# Minibinder design against a radical SAM core domain-containing protein

Target, a radical SAM core domain-containing protein: MKTLMDTRPDILNHNIETVRRLTPRVRARATYDRSLEFLRRAKKMQPDIPTKSSIMIGLGETKEEIIEVMDDLLANNVDIMAIGQYLQPSKKHLKVQKYYHPDEFAELKEIAMSKGFSHCEAGPLVRSSYHADEQVNEASKKRQAQA

Starting binder: SPERERERRMVEEAYLNIPVRIELFRKFRRDILRRLRDVDDSGDDDDDSRARKRRLERMLAELTRDFRDELRRYANFLREQEEQQ

Folding the sequences together gives this model.
Amino acid sequence: MKTLMDTRPDILNHNIETVRRLTPRVRARATYDRSLEFLRRAKKMQPDIPTKSSIMIGLGETKEEIIEVMDDLLANNVDIMAIGQYLQPSKKHLKVQKYYHPDEFAELKEIAMSKGFSHCEAGPLVRSSYHADEQVNEASKKRQAQA
Amino acid sequence: SPERERERRMVEEAYLNIPVRIELFRKFRRDILRRLRDVDDSGDDDDDSRARKRRLERMLAELTRDFRDELRRYANFLREQEEQQ
């Protein structure tokens, strides 16, 4: 019998986007703590599905603030983290304050893995999923429709 | 509709970064390749040198994969836009 269903696990992705301090300047309607709560609830509702979040760095955050995001995500049972370079989409958007070097991303990845993430992507060209929330929602809808 | 127009503009603005991403890829790839040559040219073959080489090789592989993935994502997006016309 041929399996017609997806056999690969879905990932529940919700990007927290930036560090706590900078969230009000970057995200018009979402808050840092609401993103953490969303990720925690997603894990609680679907414990067997990996949860993922990401940030874009280069907006003037400190290394300590990036590490705080790692700790906050892990405290909310997030499995996977991605760290990419912020690039200005247009002149209307915030300017890049720093272009991080690949060595700096490699160090952040090592820190994240040592803290307990099951996987971490960190690099200057790591994809920032502009529609990460939509991808998570679509995966959830597809799974519920199949049940 | 105003909502559909805003969404289209946001997506088009994301593509403005392709030239910057190409320049970052070329710059960092060149740097990593130079550093790999420096490790090979040093002649050192201790544990520290081998670990440094493997780290550089992983960084190069990840940089290249991420660049390919980003280009593929943009190509797929362009194809989807053409199919909706």
């Amino acid at each position: 019998m041929k399996t017609l269903m997806d056999t690969r696990p879905d990932i529940l992705n919700h990007n927290i986007e930036t560090v706590r301090r900078l969230t009000p300047r970057v995200r018009a309607r979402a808050t840092y703590d609401r993103s953490l709560e969303f990720l925690r609830r997603a894990k609680k509702m679907q414990p067997d599905i990996p949860t993922k979040s990401s940030i874009m760095i280069g907006l003037g955050e400190t290394k300590e603030e990036i590490i705080e995001v790692m700790d906050d995500l892990l405290a909310n049972n997030v499995d996977i983290m991605a760290i990419g370079q912020y690039l200005q989409p247009s002149k209307k958007h915030l300017k890049v304050q720093k272009y991080y070097h690949p060595d700096e991303f490699a160090e952040l990845k090592e820190i994240a893995m040592s803290k307990g993430f099951s996987h971490c992507e960190a690099g200057p060209l790591v994809r920032s999923s502009y529609h990460a929330d939509e991808q998570v929602n679509e995966a959830s809808k597809k799974r519920q429709a199949q049940a | 509709s105003p909502e559909r127009e805003r969404e289209r503009r946001m997506v088009e603005e994301a593509y403005l970064n392709i030239p910057v991403r190409i320049e970052l890829f070329r710059k960092f790839r060149r740097d990593i390749l130079r550093r790999l040559r420096d490790v090979d040219d040093s002649g050192d073959d201790d544990d520290d040198s081998r670990a440094r080489k493997r780290r550089l090789e992983r960084m190069l592989a990840e940089l290249t994969r991420d660049f390919r993935d980003e280009l593929r994502r943009y190509a797929n997006f362009l194809r989807e836009q053409e199919e909706q016309q």

All structures and binding effects described here come from computation, not experiment.

Trial 1. R21A with F25L ranks far worse than the starting design, which remains the incumbent. On binder helix 1, R21 lies against target L87 and L125, and F25 against L125. Both replacements are smaller and may leave these leucines poorly covered, but the variant has no reliable pose to confirm this.

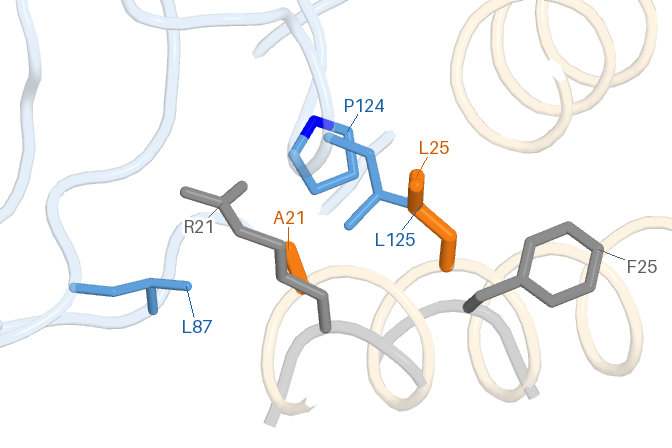
R21A and F25L overlaid on the incumbent's pose near target L87, P124 and L125, with old side chains gray, new ones orange and target residues blue. Here and below, any dashes link polar atoms that lie close in one sampled model; the discussion ignores those that don't recur across predictions.

Trial 2. L24N, D31E, R55Y and E62R are predicted to be very damaging together. In the incumbent, L24 meets target Y99 and L125, D31 grazes target H101, and helix 2 residues R55 and E62 form salt bridges with target E110 and K109. The variant's placement is uncertain, but neither tyrosine nor arginine can replace the salt bridge it displaces, and asparagine makes a hydrophobic contact polar.

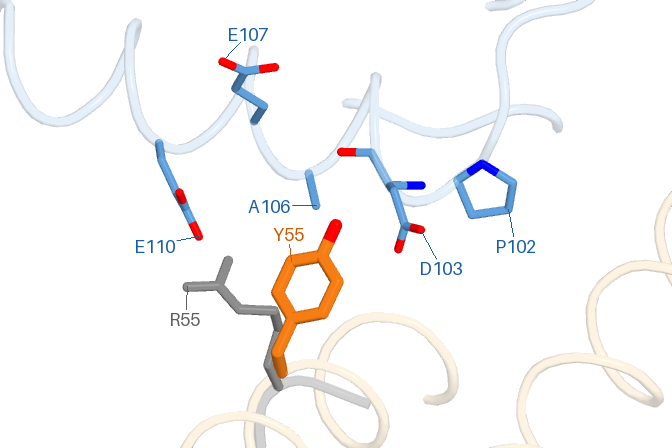
R55Y overlaid on the incumbent's pose near target D103, A106 and E110.

Trial 3. N17E plus R73Q underperforms the incumbent in silico. Binder position 17 still rests on target L87. On helix 2, glutamine removes a positive charge from beside target R127 and only brushes target Y130. Relieving that repulsion might be expected to help, so the contacts do not explain the decline.

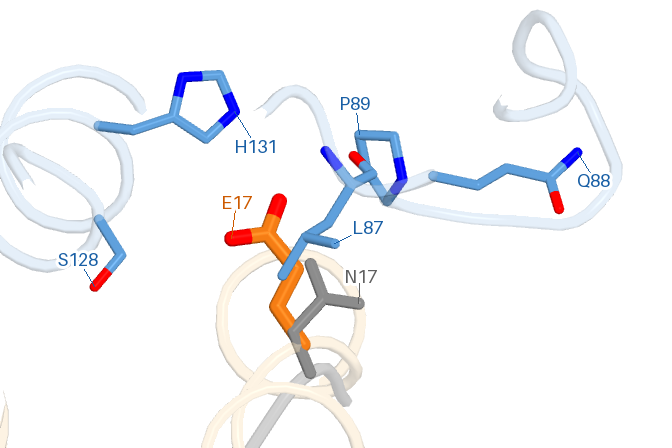
N17E near target L87, Q88 and P89, with the old binder overlaid on the new pose.

Trial 4. With N17S, L24A, M59F and D66G, the binder is predicted to bind much worse. No dependable pose emerges. The edits shrink side chains that touch target L87, Y99 and L125, and put a rigid ring where flexible M59 fits against target P102 and D103. Glycine may also destabilize helix 2.

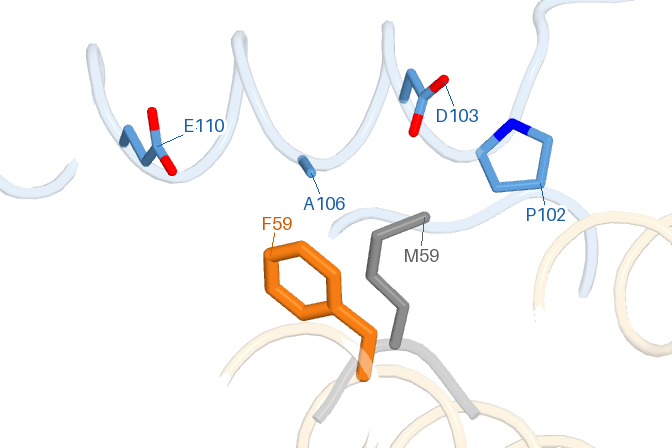
M59F overlaid on the incumbent's pose near target P102, D103 and A106.

Trial 5. The combination R55K, R65V, F67L and R73Y, all on helix 2, ranks worse. K55 keeps the salt bridge to target E110, and Y73 lies against target R127 without repelling it. However, V65 gives up the salt bridge to target E121, and L67 hardly reaches target L125, which F67 covers. These losses plausibly outweigh any gain.

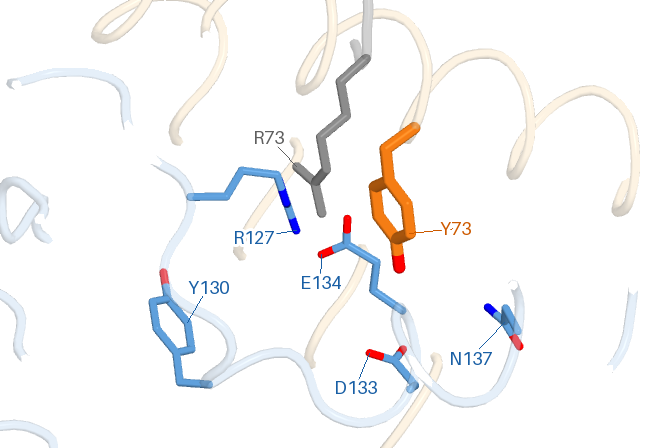
R73Y near target R127, Y130 and D133.

Trial 6. M10K, N17A, R55K and R65I together underperform by a wide margin, and the complex cannot be modelled with confidence. Binder M10 has no lasting target contact, and lysine at 55 could still pair with target E110, as in trial 5. Likelier causes are trimming N17 beside target L87 and losing R65's salt bridge to target E121.

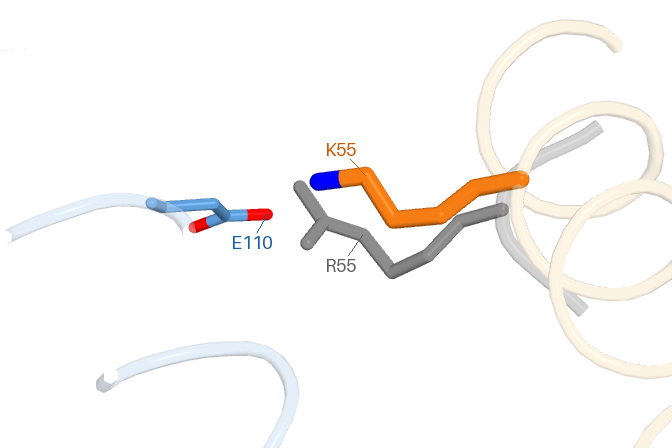
R55K overlaid on the incumbent's pose near target E110.

Trial 7. N17Q with I32Y is predicted to be advantageous and becomes the incumbent. Q17, one carbon longer than asparagine, stays against target L87 and adds a hydrogen bond to its backbone. Further along helix 1, I32 makes no steady contact, whereas Y32 lays its ring against target H101 and P102 and hydrogen-bonds to D103. Binder M59 shifts from target D103 to A106, and binder E70 picks up target Y130. Both edits seem to supply reach and a polar tip, and their contributions cannot be separated.

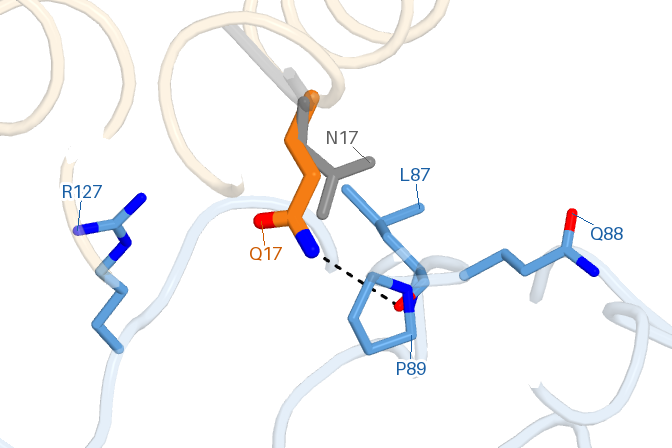
N17Q near target L87, Q88 and P89.

Trial 8. E7I, L16N, R21A and F28Y, all on helix 1, outperform the incumbent in silico and are carried forward. L16 only skims target P89, while N16 sits against it and hydrogen-bonds to its backbone. Y28 retains the phenylalanine's contacts with target H101, P102 and P124 and adds a hydrogen bond to the backbone of Y100. These target loops apparently offer backbone groups for polar side chains to engage. A21 gives up most contact with target L87 and L125 but removes a positive charge near R127, and I7 makes no steady contact. Binder Q17 gains target P89, V20 moves from target L87 to Y99, and E70 loses target Y130. The presence of R21A here suggests that F25L, or the different background, accounts for trial 1.

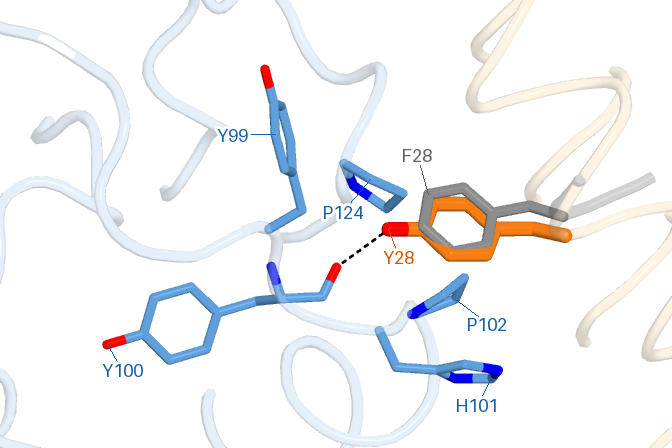
F28Y near target Y100, H101, P102 and P124.

Trial 9. A21F, Y32F, R55N and M59F rank far below the incumbent, with no reliable pose. F32 lacks the hydroxyl that bonds to target D103, and N55 lacks the charge that pairs with target E110. The rings at 21 and 59 may also crowd target L87/L125 and P102/A106, respectively.

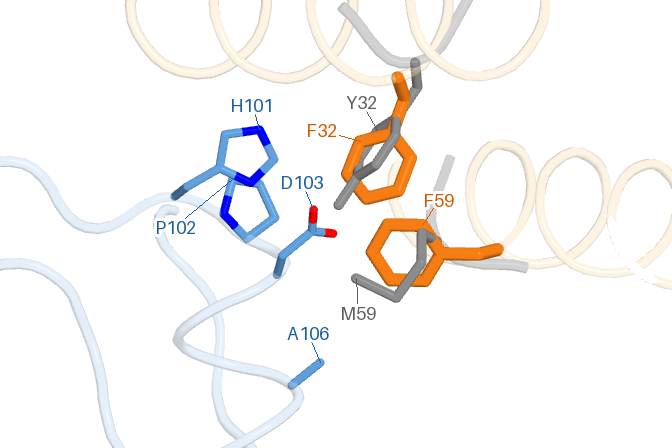
M59F and Y32F overlaid on the incumbent's pose near target H101, P102, D103 and A106.

Trial 10. For Y28V, L63V, E70Q and F77D, the prediction is much worse binding, and the pose is unresolved. On helix 2, L63 and E70 make only glancing contact around target L125, and F77 makes no steady contact. The main suspect is Y28V, since valine can neither span target H101, P102 and P124 nor bond to the Y100 backbone.

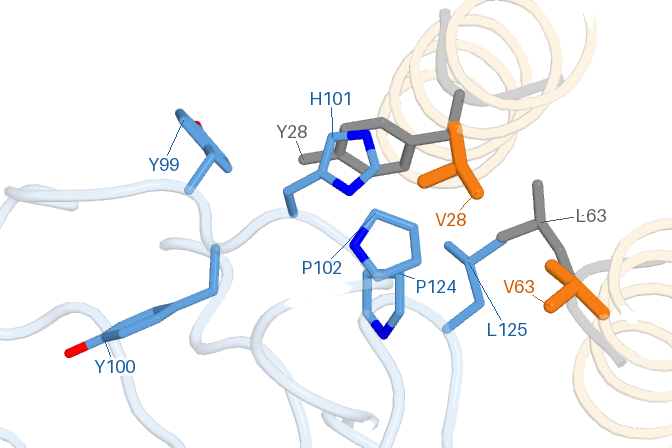
Y28V and L63V overlaid on the incumbent's pose near target Y100, P102, P124 and L125.

Trial 11. V20T with K27E is predicted to be severely damaging. No trustworthy pose results. Threonine is about the size of valine but brings a hydroxyl to a hydrophobic contact with target Y99. Binder K27 has no stable target partner, although reversing its charge could affect helix 1 or the wider electrostatics.

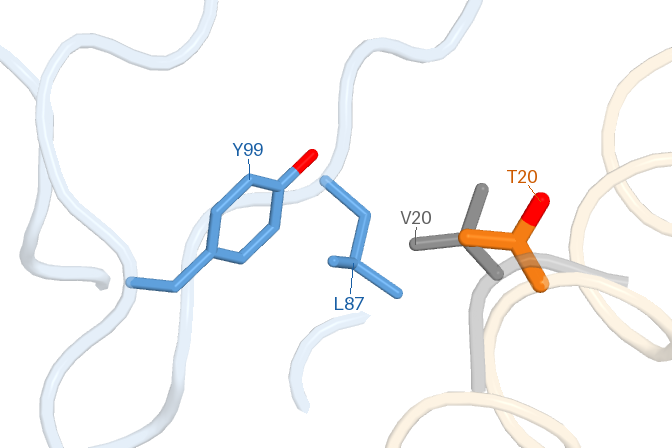
V20T overlaid on the incumbent's pose near target L87 and Y99.

Trial 12. R6E, E13R, A21R and E70N are predicted to be tolerated, ranking about level with the incumbent, which is kept. Binder position 6 stays clear of the target, and R13 meets target P89 as E13 does. R21 regains target L87 and L125 and hydrogen-bonds to S128 and Y130, while N70 bonds to the target L125 backbone. Binder A14 and F77 reach target Y130, and V20 trades target Y99 for L87. The extra contacts bring no clear predicted gain.

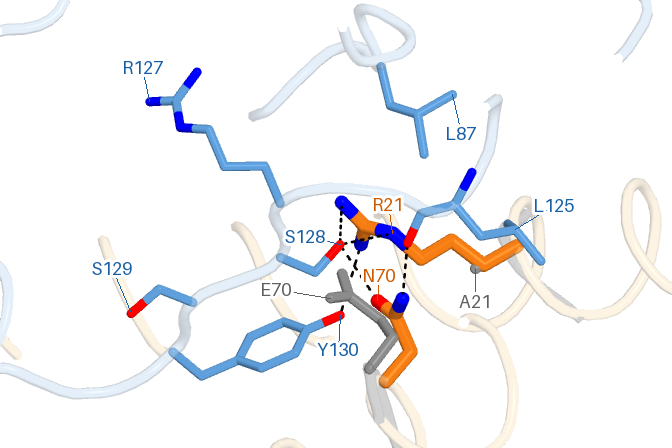
A21R and E70N near target L87, L125, S128 and Y130.

Trial 13. Q17I, Y28V, R73W and Y74H underperform heavily in silico. I17 still touches target L87 and P89 but cannot make the backbone hydrogen bond. V28 keeps target P102 and P124 but loses H101 and the bond to Y100. W73 leaves target R127 and just grazes S129, and position 74 remains without steady contact. Binder N16 comes away from target P89, while V20 and L24 slide off target Y99 toward L87 and P124/L125, respectively. Helix 1 appears to lose its anchoring.

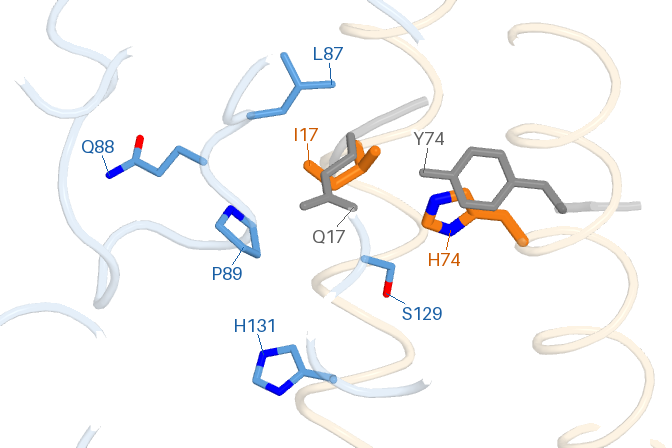
Q17I and Y74H near target L87, P89, S129 and H131.

Trial 14. F67Y plus Q84R leaves the ranking essentially unchanged and is not adopted. Y67 covers target L125 as the phenylalanine does, suggesting that the ring is what counts. Position 84, at the end of helix 2, is away from the interface. Binder N16 loses its packing against target P89 at no evident cost.

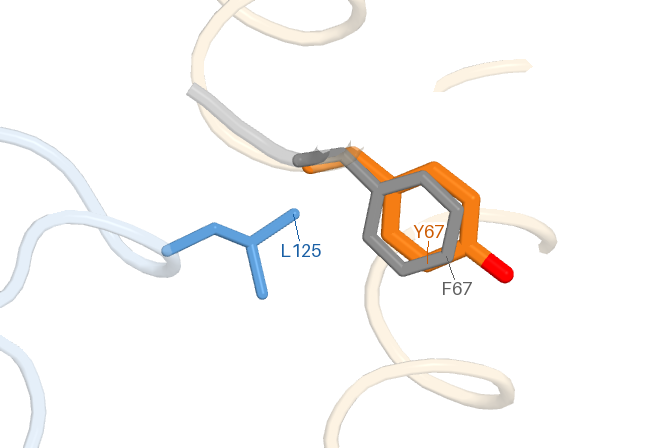
F67Y near target L125.

Trial 15. A binder carrying Q17F, Y32N, R35Y and N76K is predicted to bind far worse. Its position on the target is uncertain. F17 cannot bond to the target L87 backbone, N32 has no ring for target H101 and P102, and Y35 cannot replace R35's salt bridge to target D103. Much of the gain from trial 7 is probably undone. Binder N76 has no steady contact to lose.

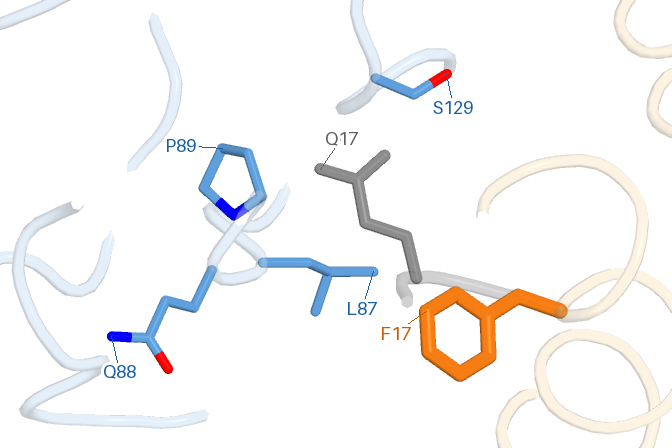
Q17F overlaid on the incumbent's pose near target L87, Q88 and P89.

Trial 16. E13R, R35Y, F67R and Y74L rank much worse and yield no credible pose. E13R, beside target P89, is accommodated in trial 12, and binder Y74 lies outside the interface. Suspicion therefore falls on losing the salt bridge to target D103 and on placing a charge where F67 covers hydrophobic target L125.

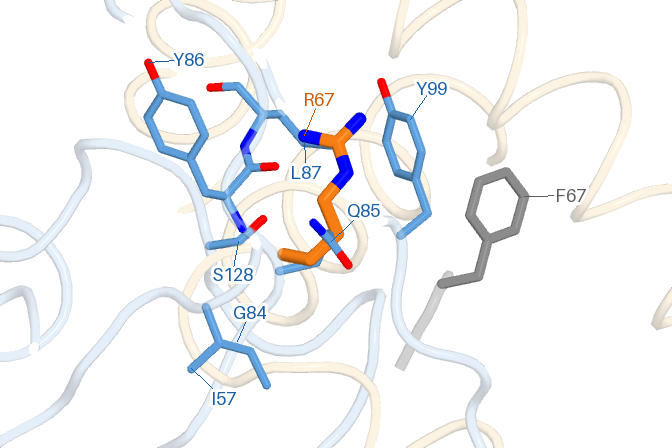
F67R overlaid on the incumbent's pose near target Y86, L87 and Y99.

Trial 17. Q17F, A21R, L24I and Y28Q are predicted to be highly damaging as a set. With no firm pose, the causes must be inferred. A21R is accommodated in trial 12, but F17 forfeits the bond to target L87, and Q28 removes the ring against target H101, P102 and P124. Branched I24 may also fit target Y99 less well than leucine.

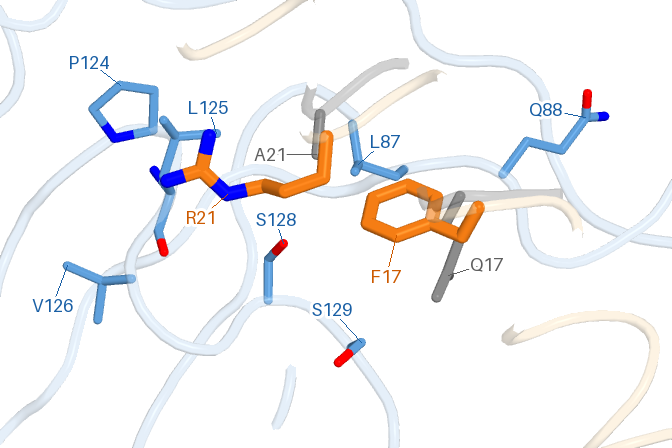
Q17F and A21R overlaid on the incumbent's pose near target L87, L125 and S128.

Trial 18. V20E with L24D falls far behind the incumbent in silico, and no convincing complex forms. Binder V20 and L24, a turn apart on helix 1, share the ring of target Y99. Carboxylates are costly to bury, which probably makes them a poor match for this hydrophobic patch.

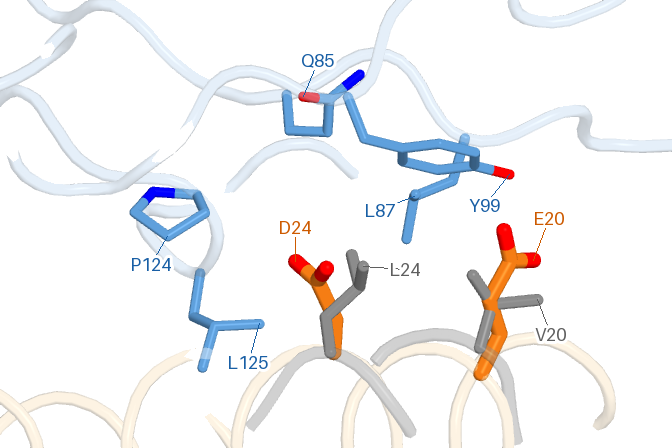
L24D and V20E overlaid on the incumbent's pose near target L87, Y99 and L125.

Trial 19. Q17E, Y28F, L36I and D66Q rank about the same as the incumbent, which stays. E17 keeps target L87 and P89, exchanging the backbone hydrogen bond for a salt bridge with target R127. F28 retains the ring contacts but loses the bond to target Y100. Q66 stays on target L125, adds V126 and bonds to the A122 backbone, while position 36 has no steady contact. Binder L63 closes on target P124, and N16 loosens from target P89. The new interactions may offset the lost ones.

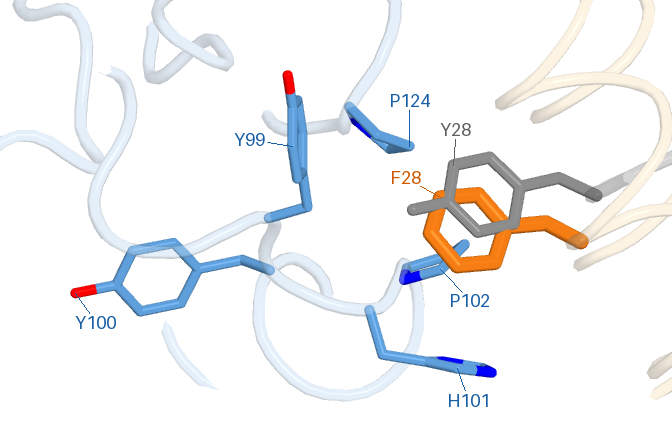
Y28F near target Y100, H101, P102 and P124.

The best design overall comes from trial 8. It carries E7I, L16N, N17Q, R21A, F28Y and I32Y, ranks better than the start and has a confidently predicted interface.

Final binder: SPERERIRRMVEEAYNQIPVAIELFRKYRRDYLRRLRDVDDSGDDDDDSRARKRRLERMLAELTRDFRDELRRYANFLREQEEQQ

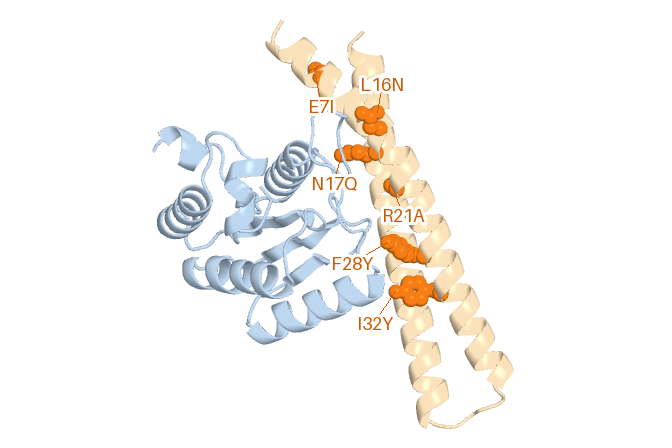
The final complex, with the target pale blue, the binder pale orange and side chains that differ from the start as orange spheres.

Against this target, the predictions favor a helix 1 that combines hydrophobic contact with hydrogen bonds to loop backbone. That means amides at binder 16 and 17 for target P89 and L87, aliphatic V20 and L24 for target Y99, and aromatic rings at 28 and 32 around target H101 and P102. Tyrosines there also bond to target Y100 and D103, although F28 and E17 are tolerated alongside other edits. Around this core, the favored designs keep rings at binder 25 and 67 for target L125, flexible M59 for target P102 and A106, and positive charges at 35 and 55 for target D103 and E110. Position 21 accepts alanine or arginine.

The predictions disfavor polar or charged residues at binder 20 and 24, loss of the ring at 28 or 67, hydrophobic replacements at 17, phenylalanine at 59 and removal of either of those salt bridges. Every trial combines several edits, so these preferences are inferred from patterns across variants.